# Reshaping a minibinder against pyruvoyl-dependent arginine decarboxylase

A tryptophan on the N-terminal loop was the most distinctive residue of this site on pyruvoyl-dependent arginine decarboxylase. The site also took in the target's aromatic C-terminus, a proline-containing loop and several hydrophobic strand residues.

Target sequence: MSWITPKKAIMLAAAAEGGTKLNAFDNALLKMGIGNVNLVKLSSVIPAHIEWLDELPKNIPIGMLLPTVYTHIESDEPGSTISAALGIGLSEGNEGGLIYEYSGYCKKEEAEEMVKKMVEEGFRVRGWKLKEIKIVSAEITVKDKPAAAVAAVVMFPY

Starting binder, 84 residues: SKKEAYNRVLYLIGYATAMQMLMENEFQRQMQENAGKGGEVLEEIRRRFEEQMRQFQEEMKEKIEQLMEELGVTEEEVKDYYLN

Folding the sequences together gives this model.
């Protein structure tokens, strides 16, 4: 059964407002197209030979379990800026990759710099050659409603 | 309906995919924690993981194939529905 082994992934990020912090988070997931699934949170390692998708599968059943590396942050403090980012390091020779996450009270450029440094250190410690870094991030400044920023890598059986 | 059948098969595929990724994450964690302990320790960790993954994949293959047969759908139909 070749499709039950994760072979494909997508990078997603969004920010949203909501009536509560939890609603803002859920609204961000809905913008990303993953608000109606069950995310199974993974740590930072991805398998070899992952193909990167530009769009989600069209018919993901409500409640399907999807393995996901993600980070998020919420705030209701007016004027606060929050960001979430993932950094994805890909090895030479398609031997796999690493995903690092950062979220905080900062602009997305700071979050992006943090995950880049994390990827570089992760590859250095392992002695792996870093071929490419991909980054996905979201930022929002809180106005009069709770807000959330989310970044995710979702993996799929196809 | 056929859509309900496709969704039931996809739920089981989703479970299998998520569990495989959790097993892979645990294997990588163990390899990292034991990186300094020498080749025999690392080879035993790898052998155990490979056997566990093989057994899981065989069990899930059988369950998914049985479910598709019971529901009268094919792998190609489920994949086409999921992607399109």
């Amino acid at each position: 059964m070749s499709w039950i082994t994760p072979k494909k992934a997508i990078m997603l990020a969004a920010a949203a407002e909501g009536g509560t912090k939890l609603n803002a988070f859920d609204n961000a997931l809905l913008k990303m197209g993953i608000g109606n699934v069950n995310l199974v949170k993974l740590s930072s390692v991805i398998p070899a030979h992952i193909e990167w998708l530009d769009e989600l599968p069209k018919n993901i059943p409500i409640g399907m379990l999807l393995p996901t590396v993600y980070t998020h942050i919420e705030s209701d403090e007016p004027g606060s800026t929050i960001s979430a980012a993932l950094g994805i390091g890909l090895s030479e020779g398609n031997e796999g990759g690493l995903i690092y996450e950062y979220s905080g009270y900062c602009k997305k450029e700071e979050a992006e710099e943090m995950v880049k440094k994390m990827v570089e250190e992760g590859f250095r410690v392992r002695g792996w050659k870093l071929k490419e870094i991909k980054i996905v991030s979201a930022e929002i400044t809180v106005k009069d409603k709770p807000a959330a920023a989310v970044a995710a890598v979702v993996m799929f059986p196809y | 309906s056929k859509k309900e059948a496709y969704n039931r098969v996809l739920y089981l595929i989703g479970y299998a995919t998520a569990m495989q990724m959790l097993m892979e994450n645990e294997f990588q964690r163990q390899m990292q924690e034991n990186a300094g302990k020498g080749g025999e320790v690392l080879e035993e960790i790898r052998r155990r993981f490979e056997e566990q993954m093989r057994q899981f994949q065989e069990e899930m293959k059988e369950k998914i194939e049985q479910l598709m047969e019971e529901l009268g759908v094919t792998e190609e139909e489920v994949k086409d529905y999921y992607l399109n």

All structures here were predicted, and every binding outcome was computed from them rather than measured.

At the start, the binder's first helix ran from target Pro61 past Val40 to Ser43. Its second helix met target Met1, and its third reached target Trp3, Tyr158 and the loop around Asn59. Each trial mutated the best binder so far, called the parent sequence, and was compared with it.

## Trial 1: p.Tyr82Phe

In the p.Tyr82Phe variant, predicted recognition of the target was better. On the third helix, binder Tyr82 had rested against target Pro57, Met64, Pro157 and Tyr158. Phenylalanine exchanged the Tyr158 contact for target Ile60 and Phe156, keeping the backbone hydrogen bonds to target Lys58 and Asn59. Without its hydroxyl, the ring probably suited this nonpolar cluster better. The mutation was carried forward.

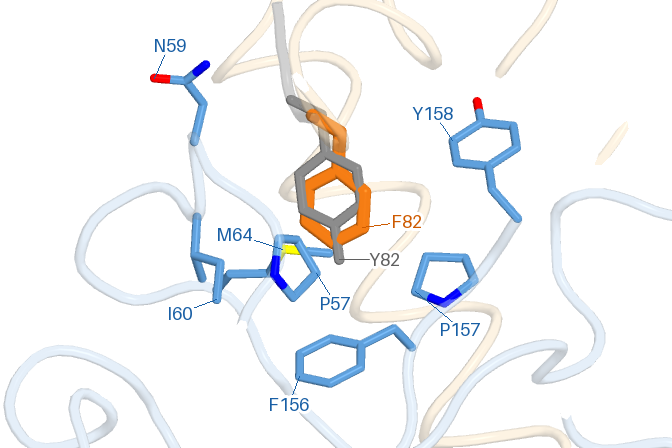
Binder p.Tyr82Phe, with the old side chain gray, the new one orange, and target residues including Ile60, Met64 and Phe156 blue. In every panel, a dashed line is a polar contact in that particular model; only those that persist from model to model count as bonds in the text.

## Trial 2: p.Lys61Asp

Carrying p.Lys61Asp, the binder was predicted to attach with about equal firmness. Binder Lys61, on the second helix, had lain against target Met1 and Trp3, whereas the shorter aspartate hydrogen-bonded to target Ser2. Packing seemed to trade evenly for a polar contact, and the parent sequence stayed.

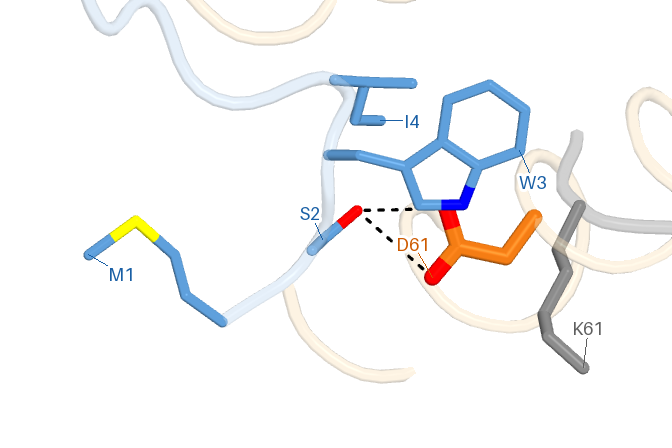
Binder p.Lys61Asp beside target Met1, Ser2 and Trp3.

## Trial 3: p.Tyr15Phe, p.Ala18Leu and p.Leu83Gly

The binder with p.Tyr15Phe, p.Ala18Leu and p.Leu83Gly was predicted to underperform the parent sequence by a wide margin. On the first helix, Phe15 only grazed target Leu65, where tyrosine had packed. Binder Leu18 still met target Val40, but binder Leu22 no longer did. On the third helix, Gly83 gave up leucine's packing against target Lys8 and Pro57. No single mutation could be blamed, and all were dropped.

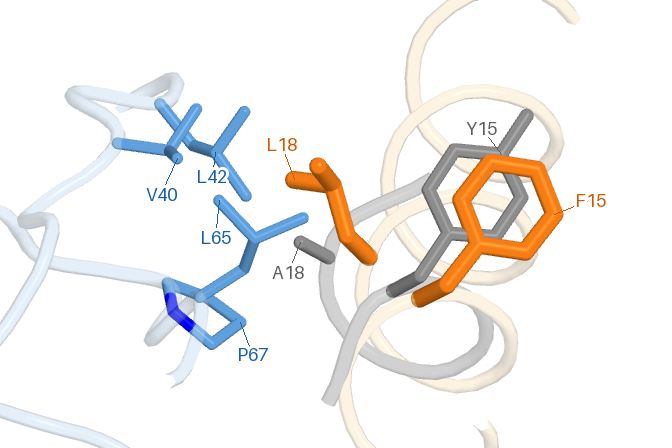
Binder p.Ala18Leu and p.Tyr15Phe with target Val40, Leu42, Leu65 and Pro67.

## Trial 4: p.Ala18Leu

Introducing p.Ala18Leu alone lowered the binder's predicted affinity. Alanine had touched only target Val40, and leucine also reached target Leu65 and Pro67. However, binder Tyr15, Thr17 and Leu22 lost their contacts with target Leu65, Pro67 and Val40, respectively. The larger side chain probably propped its helix away from the target's strands, so alanine stayed.

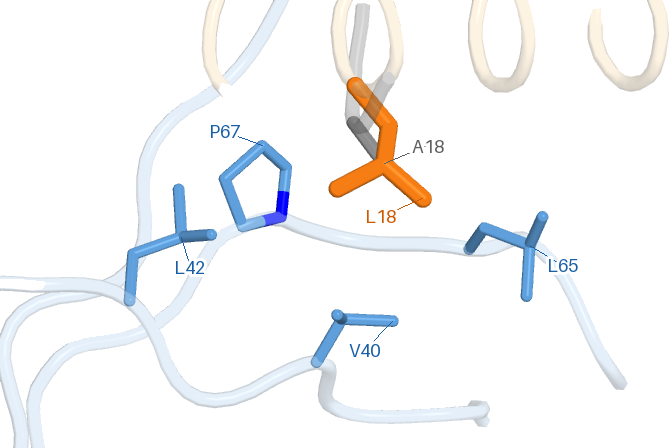
Binder p.Ala18Leu with target Val40, Leu65 and Pro67.

## Trial 5: p.Tyr11Leu

Upon p.Tyr11Leu, the complex was predicted to form more readily. Binder Tyr11, on the first helix, had contacted target Pro61, Gly63 and Met64 and hydrogen-bonded to the backbone of target Ile62. Leucine kept only the Pro61 and Met64 contacts. A smaller side chain may have fitted this loop more comfortably, though the contacts alone did not explain the gain. The mutation joined the parent sequence.

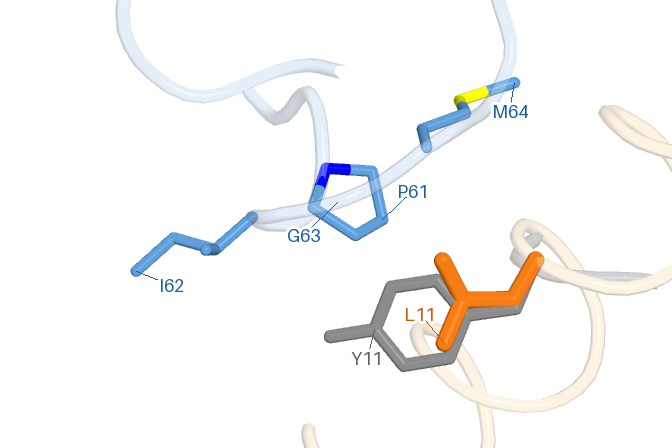
Binder p.Tyr11Leu beside target Pro61, Ile62, Gly63 and Met64.

## Trial 6: p.Asn7Asp

When p.Asn7Asp was evaluated for its effect on binding, the computed call was neutral. Early in the binder's first helix, aspartate leaned on target Pro61 just as the similarly shaped asparagine had. The added charge appeared to matter little, and the mutation was not kept.

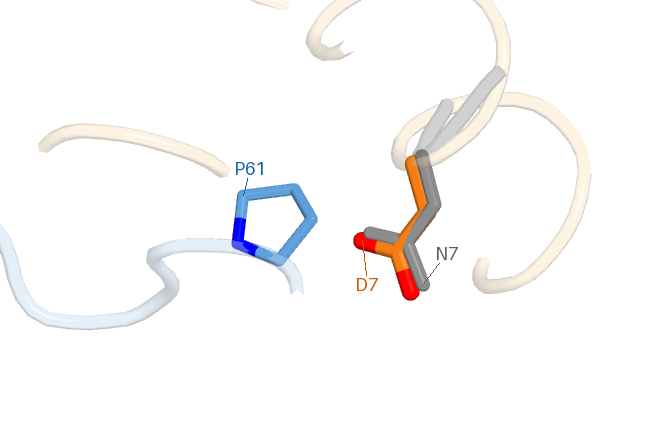
Binder p.Asn7Asp next to target Pro61.

## Trial 7: p.Lys79Glu

In the p.Lys79Glu variant, modelled recognition of the target was intact. Both side chains lay against target Tyr158 from the binder's third helix. Tolerance of a charge reversal suggested that this contact relied on the methylene groups the two share. Lysine was retained.

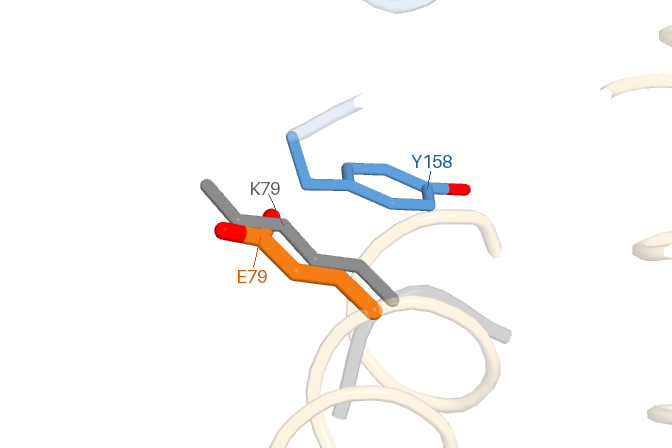
Binder p.Lys79Glu next to target Tyr158.

## Trial 8: p.Thr17Phe

With p.Thr17Phe, the binder was expected to attach about as firmly as before. Midway along the first helix, Thr17 had hydrogen-bonded to the backbone of target Ile4 and touched target Ile4, Pro6 and Pro67. Phenylalanine kept the prolines and added target Met155, Phe156 and Pro157, while binder Gln20 moved its hydrogen bond from target Thr5 to the Ile4 backbone. Gains and losses apparently balanced, and threonine stayed.

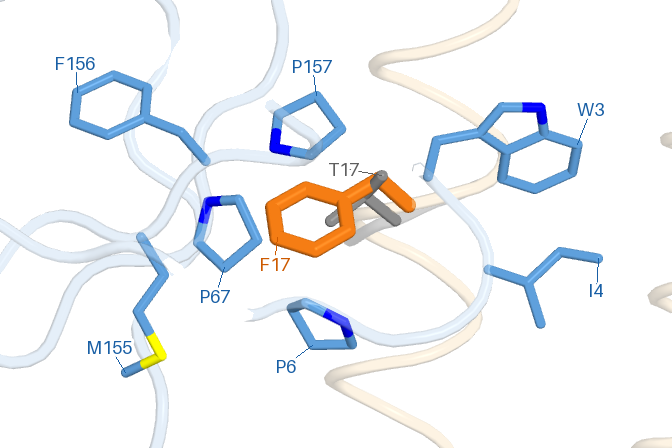
Binder p.Thr17Phe among target Ile4, Pro6, Pro67, Met155 and Phe156.

## Trial 9: p.Ala18Leu, p.Leu22Glu and p.Asn25His

The binder with p.Ala18Leu, p.Leu22Glu and p.Asn25His fell far short of the parent sequence in predicted binding. Binder Leu18 reached target Leu65, and binder Thr17 again lost target Pro67. Binder Glu22 scarcely met target Val40 and Leu42, which leucine had covered. Binder His25 still hydrogen-bonded to target Ser43, but no longer to its backbone. A carboxylate facing a hydrophobic patch plausibly added to the cost of Leu18, though this was not isolated. The set was discarded.

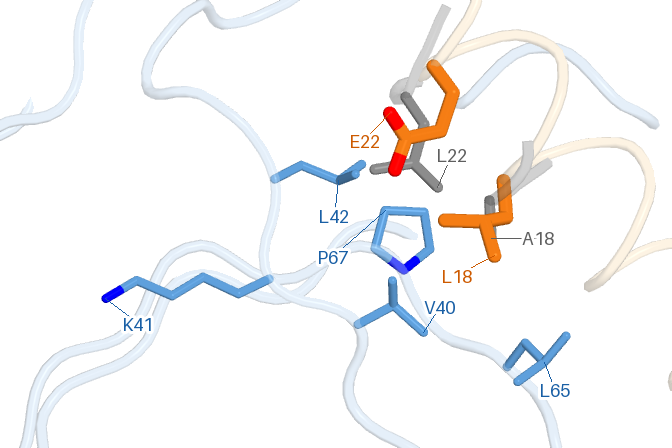
Binder p.Ala18Leu and p.Leu22Glu with target Val40, Leu42 and Leu65.

## Trial 10: p.Gln28Arg, p.Lys79Arg and p.Phe82Met

Introducing p.Gln28Arg, p.Lys79Arg and p.Phe82Met left predicted affinity about the same. On the first helix, Arg28 reached target Val45, where glutamine had made no lasting contact. Binder Arg79 stayed on target Tyr158. Binder Met82 kept the backbone hydrogen bonds and the contacts with target Pro157 and Tyr158, but lost target Pro57, Ile60, Met64 and Phe156. Opposing effects may have cancelled, and none of the mutations was kept.

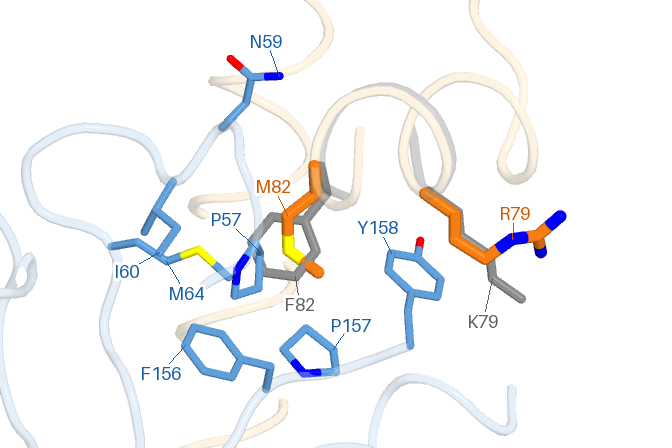
Binder p.Phe82Met and p.Lys79Arg with target Pro57, Met64, Pro157 and Tyr158.

## Trial 11: p.Leu83Phe

Upon p.Leu83Phe, the modelled complex formed about as readily. Near the binder's C-terminus, phenylalanine preserved leucine's contacts with target Lys8 and Pro57 and added target Tyr158. Leucine seemingly supplied enough hydrophobic surface already, and it remained.

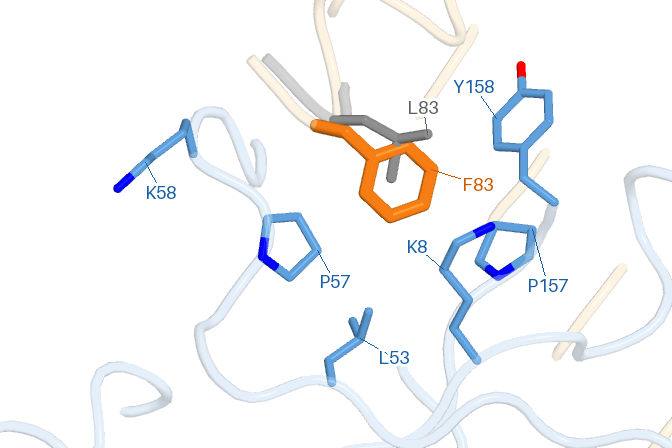
Binder p.Leu83Phe with target Lys8, Pro57 and Tyr158.

## Trial 12: p.Tyr15Ile, p.Met21Ile and p.Met68Phe

Evaluated together, p.Tyr15Ile, p.Met21Ile and p.Met68Phe drew an unfavorable call for predicted binding. Binder Ile15 made only glancing contact with target Leu65. Binder Ile21 gained target Val40 but lost methionine's reach to target Pro6 and Pro47. On the second helix, Phe68 added a contact with target Trp3. The shorter, branched isoleucines may have seated the first helix less well, but individual effects were unresolved. The parent sequence stood.

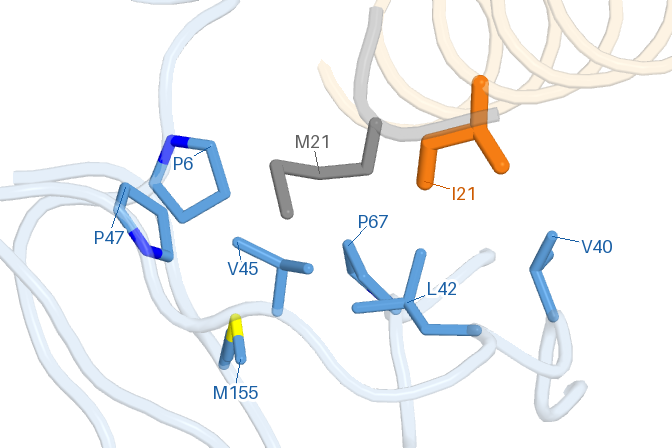
Binder p.Met21Ile among target Pro6, Val40, Leu42, Pro47 and Pro67.

## Trial 13: p.Asn7Lys

In the p.Asn7Lys variant, predicted recognition was essentially unchanged. Lysine rested on target Pro61, as asparagine and aspartate had. This binder position appeared indifferent to either charge, and asparagine stayed.

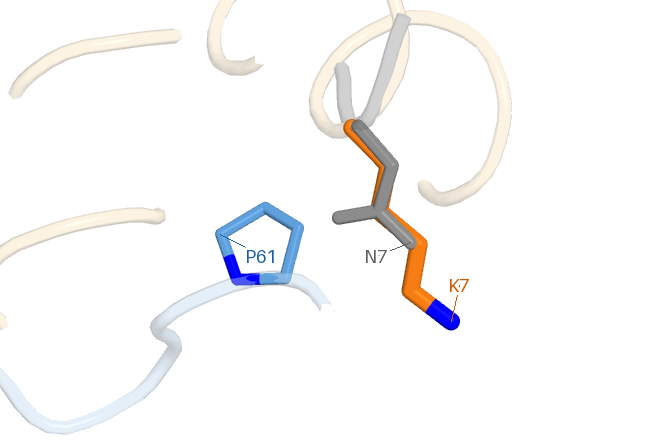
Binder p.Asn7Lys next to target Pro61.

## Trial 14: p.Gln20Gly, p.Asn25Gln and p.Lys79Arg

Carrying p.Gln20Gly, p.Asn25Gln and p.Lys79Arg, the binder was predicted to attach more firmly. Binder Gln25 kept asparagine's contacts with target Leu42 and Ser43, and binder Arg79 remained on target Tyr158. Binder Gly20 gave up the hydrogen bond to target Thr5. Nearby, binder Thr17 switched its hydrogen bonding from the backbone of target Ile4 to that of target Trp3, and binder Met53 picked up Ile4.

Removing the side chain at binder position 20 may have let the target's N-terminal loop settle against the helices, although no variant isolated that effect. All three mutations were carried forward.

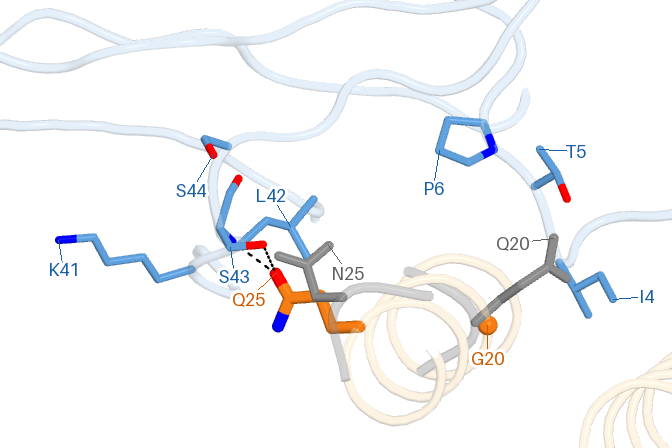
Binder p.Asn25Gln and p.Gln20Gly with target Ile4, Thr5, Leu42 and Ser43.

## Trial 15: p.Ile13Tyr, p.Thr17Lys and p.Tyr81Arg

The binder with p.Ile13Tyr, p.Thr17Lys and p.Tyr81Arg was predicted to underperform the parent sequence severely. It could not be placed reliably on the target, so its new contacts were unknown. Previously, binder Ile13 had nestled against target Trp3, Pro157 and Tyr158, binder Thr17 had held the Trp3 backbone, and binder Tyr81 had met target Asn59. Bulk and charge near the tryptophan were possible causes. None of the mutations was retained.

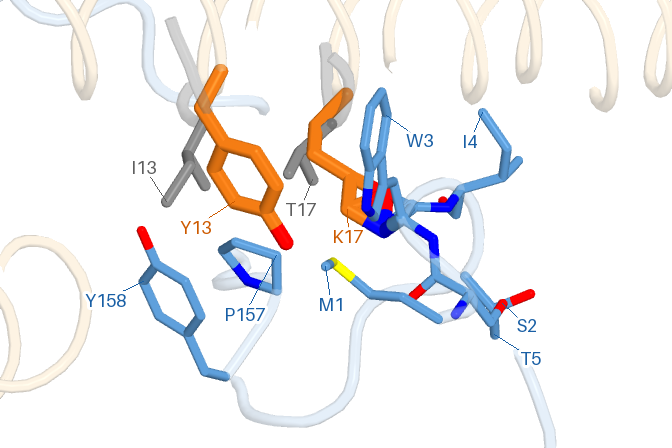
Binder p.Thr17Lys and p.Ile13Tyr with target Trp3, Ile4, Pro157 and Tyr158.

## Trial 16: p.Gly20Gln, p.Arg79Glu and p.Phe82Tyr

Introducing p.Gly20Gln, p.Arg79Glu and p.Phe82Tyr sharply lowered predicted affinity. Binder Gln20 regained its hydrogen bond to target Thr5, while binder Thr17 lost target Trp3 and binder Met53 lost target Ile4. Binder Tyr82 let go of target Ile60 and Phe156. Binder Glu79 still touched target Tyr158 and had been neutral in an earlier parent sequence, so the two reversions were the likelier causes. The set was dropped.

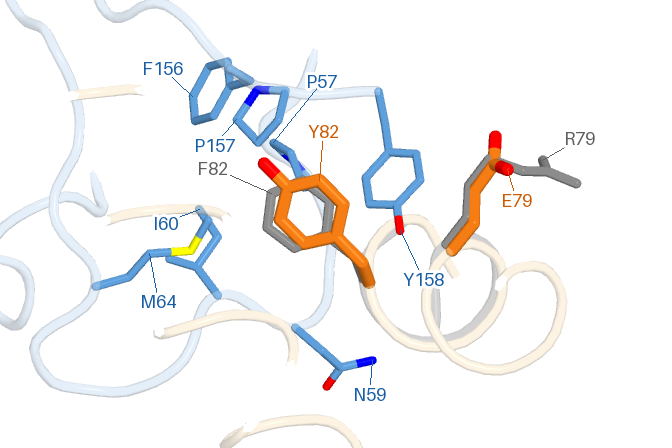
Binder p.Phe82Tyr and p.Arg79Glu with target Ile60, Met64, Phe156 and Tyr158.

## Trial 17: p.Leu11His

Upon p.Leu11His, the complex was expected to form about as readily. Histidine kept target Pro61 and Met64 and restored the target Gly63 contact and Ile62 backbone hydrogen bond once made by tyrosine. Those interactions therefore seemed neither necessary nor harmful, leaving size as a possible reason for tyrosine's poorer showing. Leucine stayed.

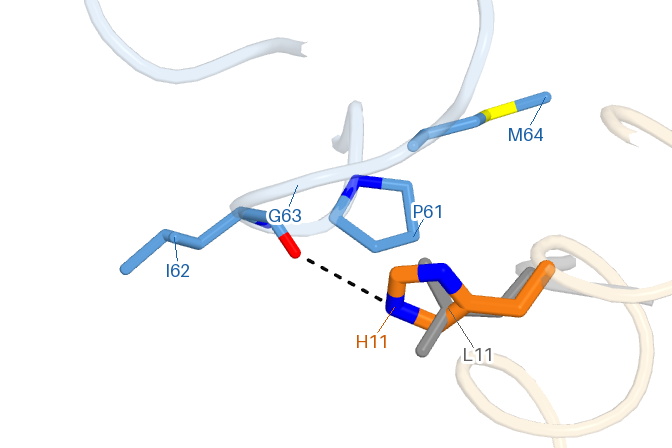
Binder p.Leu11His beside target Pro61, Ile62, Gly63 and Met64.

## Trial 18: p.Tyr81Ser

The effect of p.Tyr81Ser on binding was computed to be neutral. Serine lost the ring's packing against target Asn59 but kept the hydrogen bond made through the binder's backbone. The main chain probably mattered more than the side chain at this third-helix position. The mutation was not adopted.

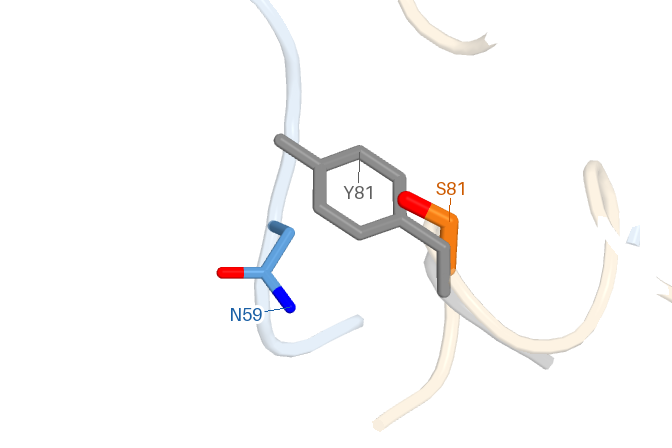
Binder p.Tyr81Ser next to target Asn59.

## The design with p.Tyr11Leu, p.Gln20Gly, p.Asn25Gln, p.Lys79Arg and p.Tyr82Phe

The best design emerged from trial 14 and included the mutations from trials 1 and 5. Its predicted binding was far better than the starting binder's, and its interface was modelled with confidence.

Final sequence: SKKEAYNRVLLLIGYATAMGMLMEQEFQRQMQENAGKGGEVLEEIRRRFEEQMRQFQEEMKEKIEQLMEELGVTEEEVRDYFLN

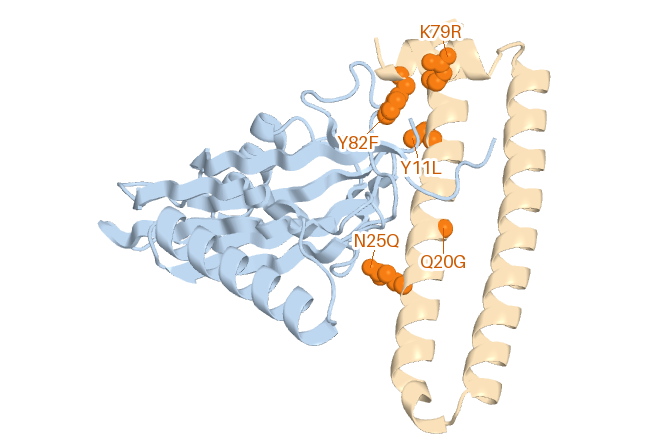
The whole final complex, with the target pale blue, the binder pale orange and the side chains that differ from the start as orange spheres.

## What the predictions favored

The predictions favored a largely hydrophobic first helix lying close to the target. Binder Ala18 was better small, with Met21 and Leu22 covering the patch around target Val40, Leu42 and Pro67, and an amide at binder position 25 hydrogen-bonding to target Ser43. Leucine or histidine suited binder position 11, against target Pro61 and Met64.

Target Trp3 was surrounded by binder Ile13, Lys61, Ile64, Met68 and Glu75, with binder Thr17 holding its backbone. Glycine at binder position 20 probably made room for that arrangement. On the third helix, Phe82 supplied a nonpolar ring for target Ile60, Met64 and Phe156, and leucine or phenylalanine at binder position 83 covered target Pro57. The backbone of this binder segment paired with target Lys58 and Asn59. Binder positions 7, 61, 79 and 81 tolerated the single substitutions tried.

The predictions disfavored leucine at binder position 18 and tyrosine at positions 11 and 82. Binder Glu22, Gly83, Ile21, Tyr13, Lys17 and replacements of Tyr15 also warranted caution, although each was seen only alongside other mutations.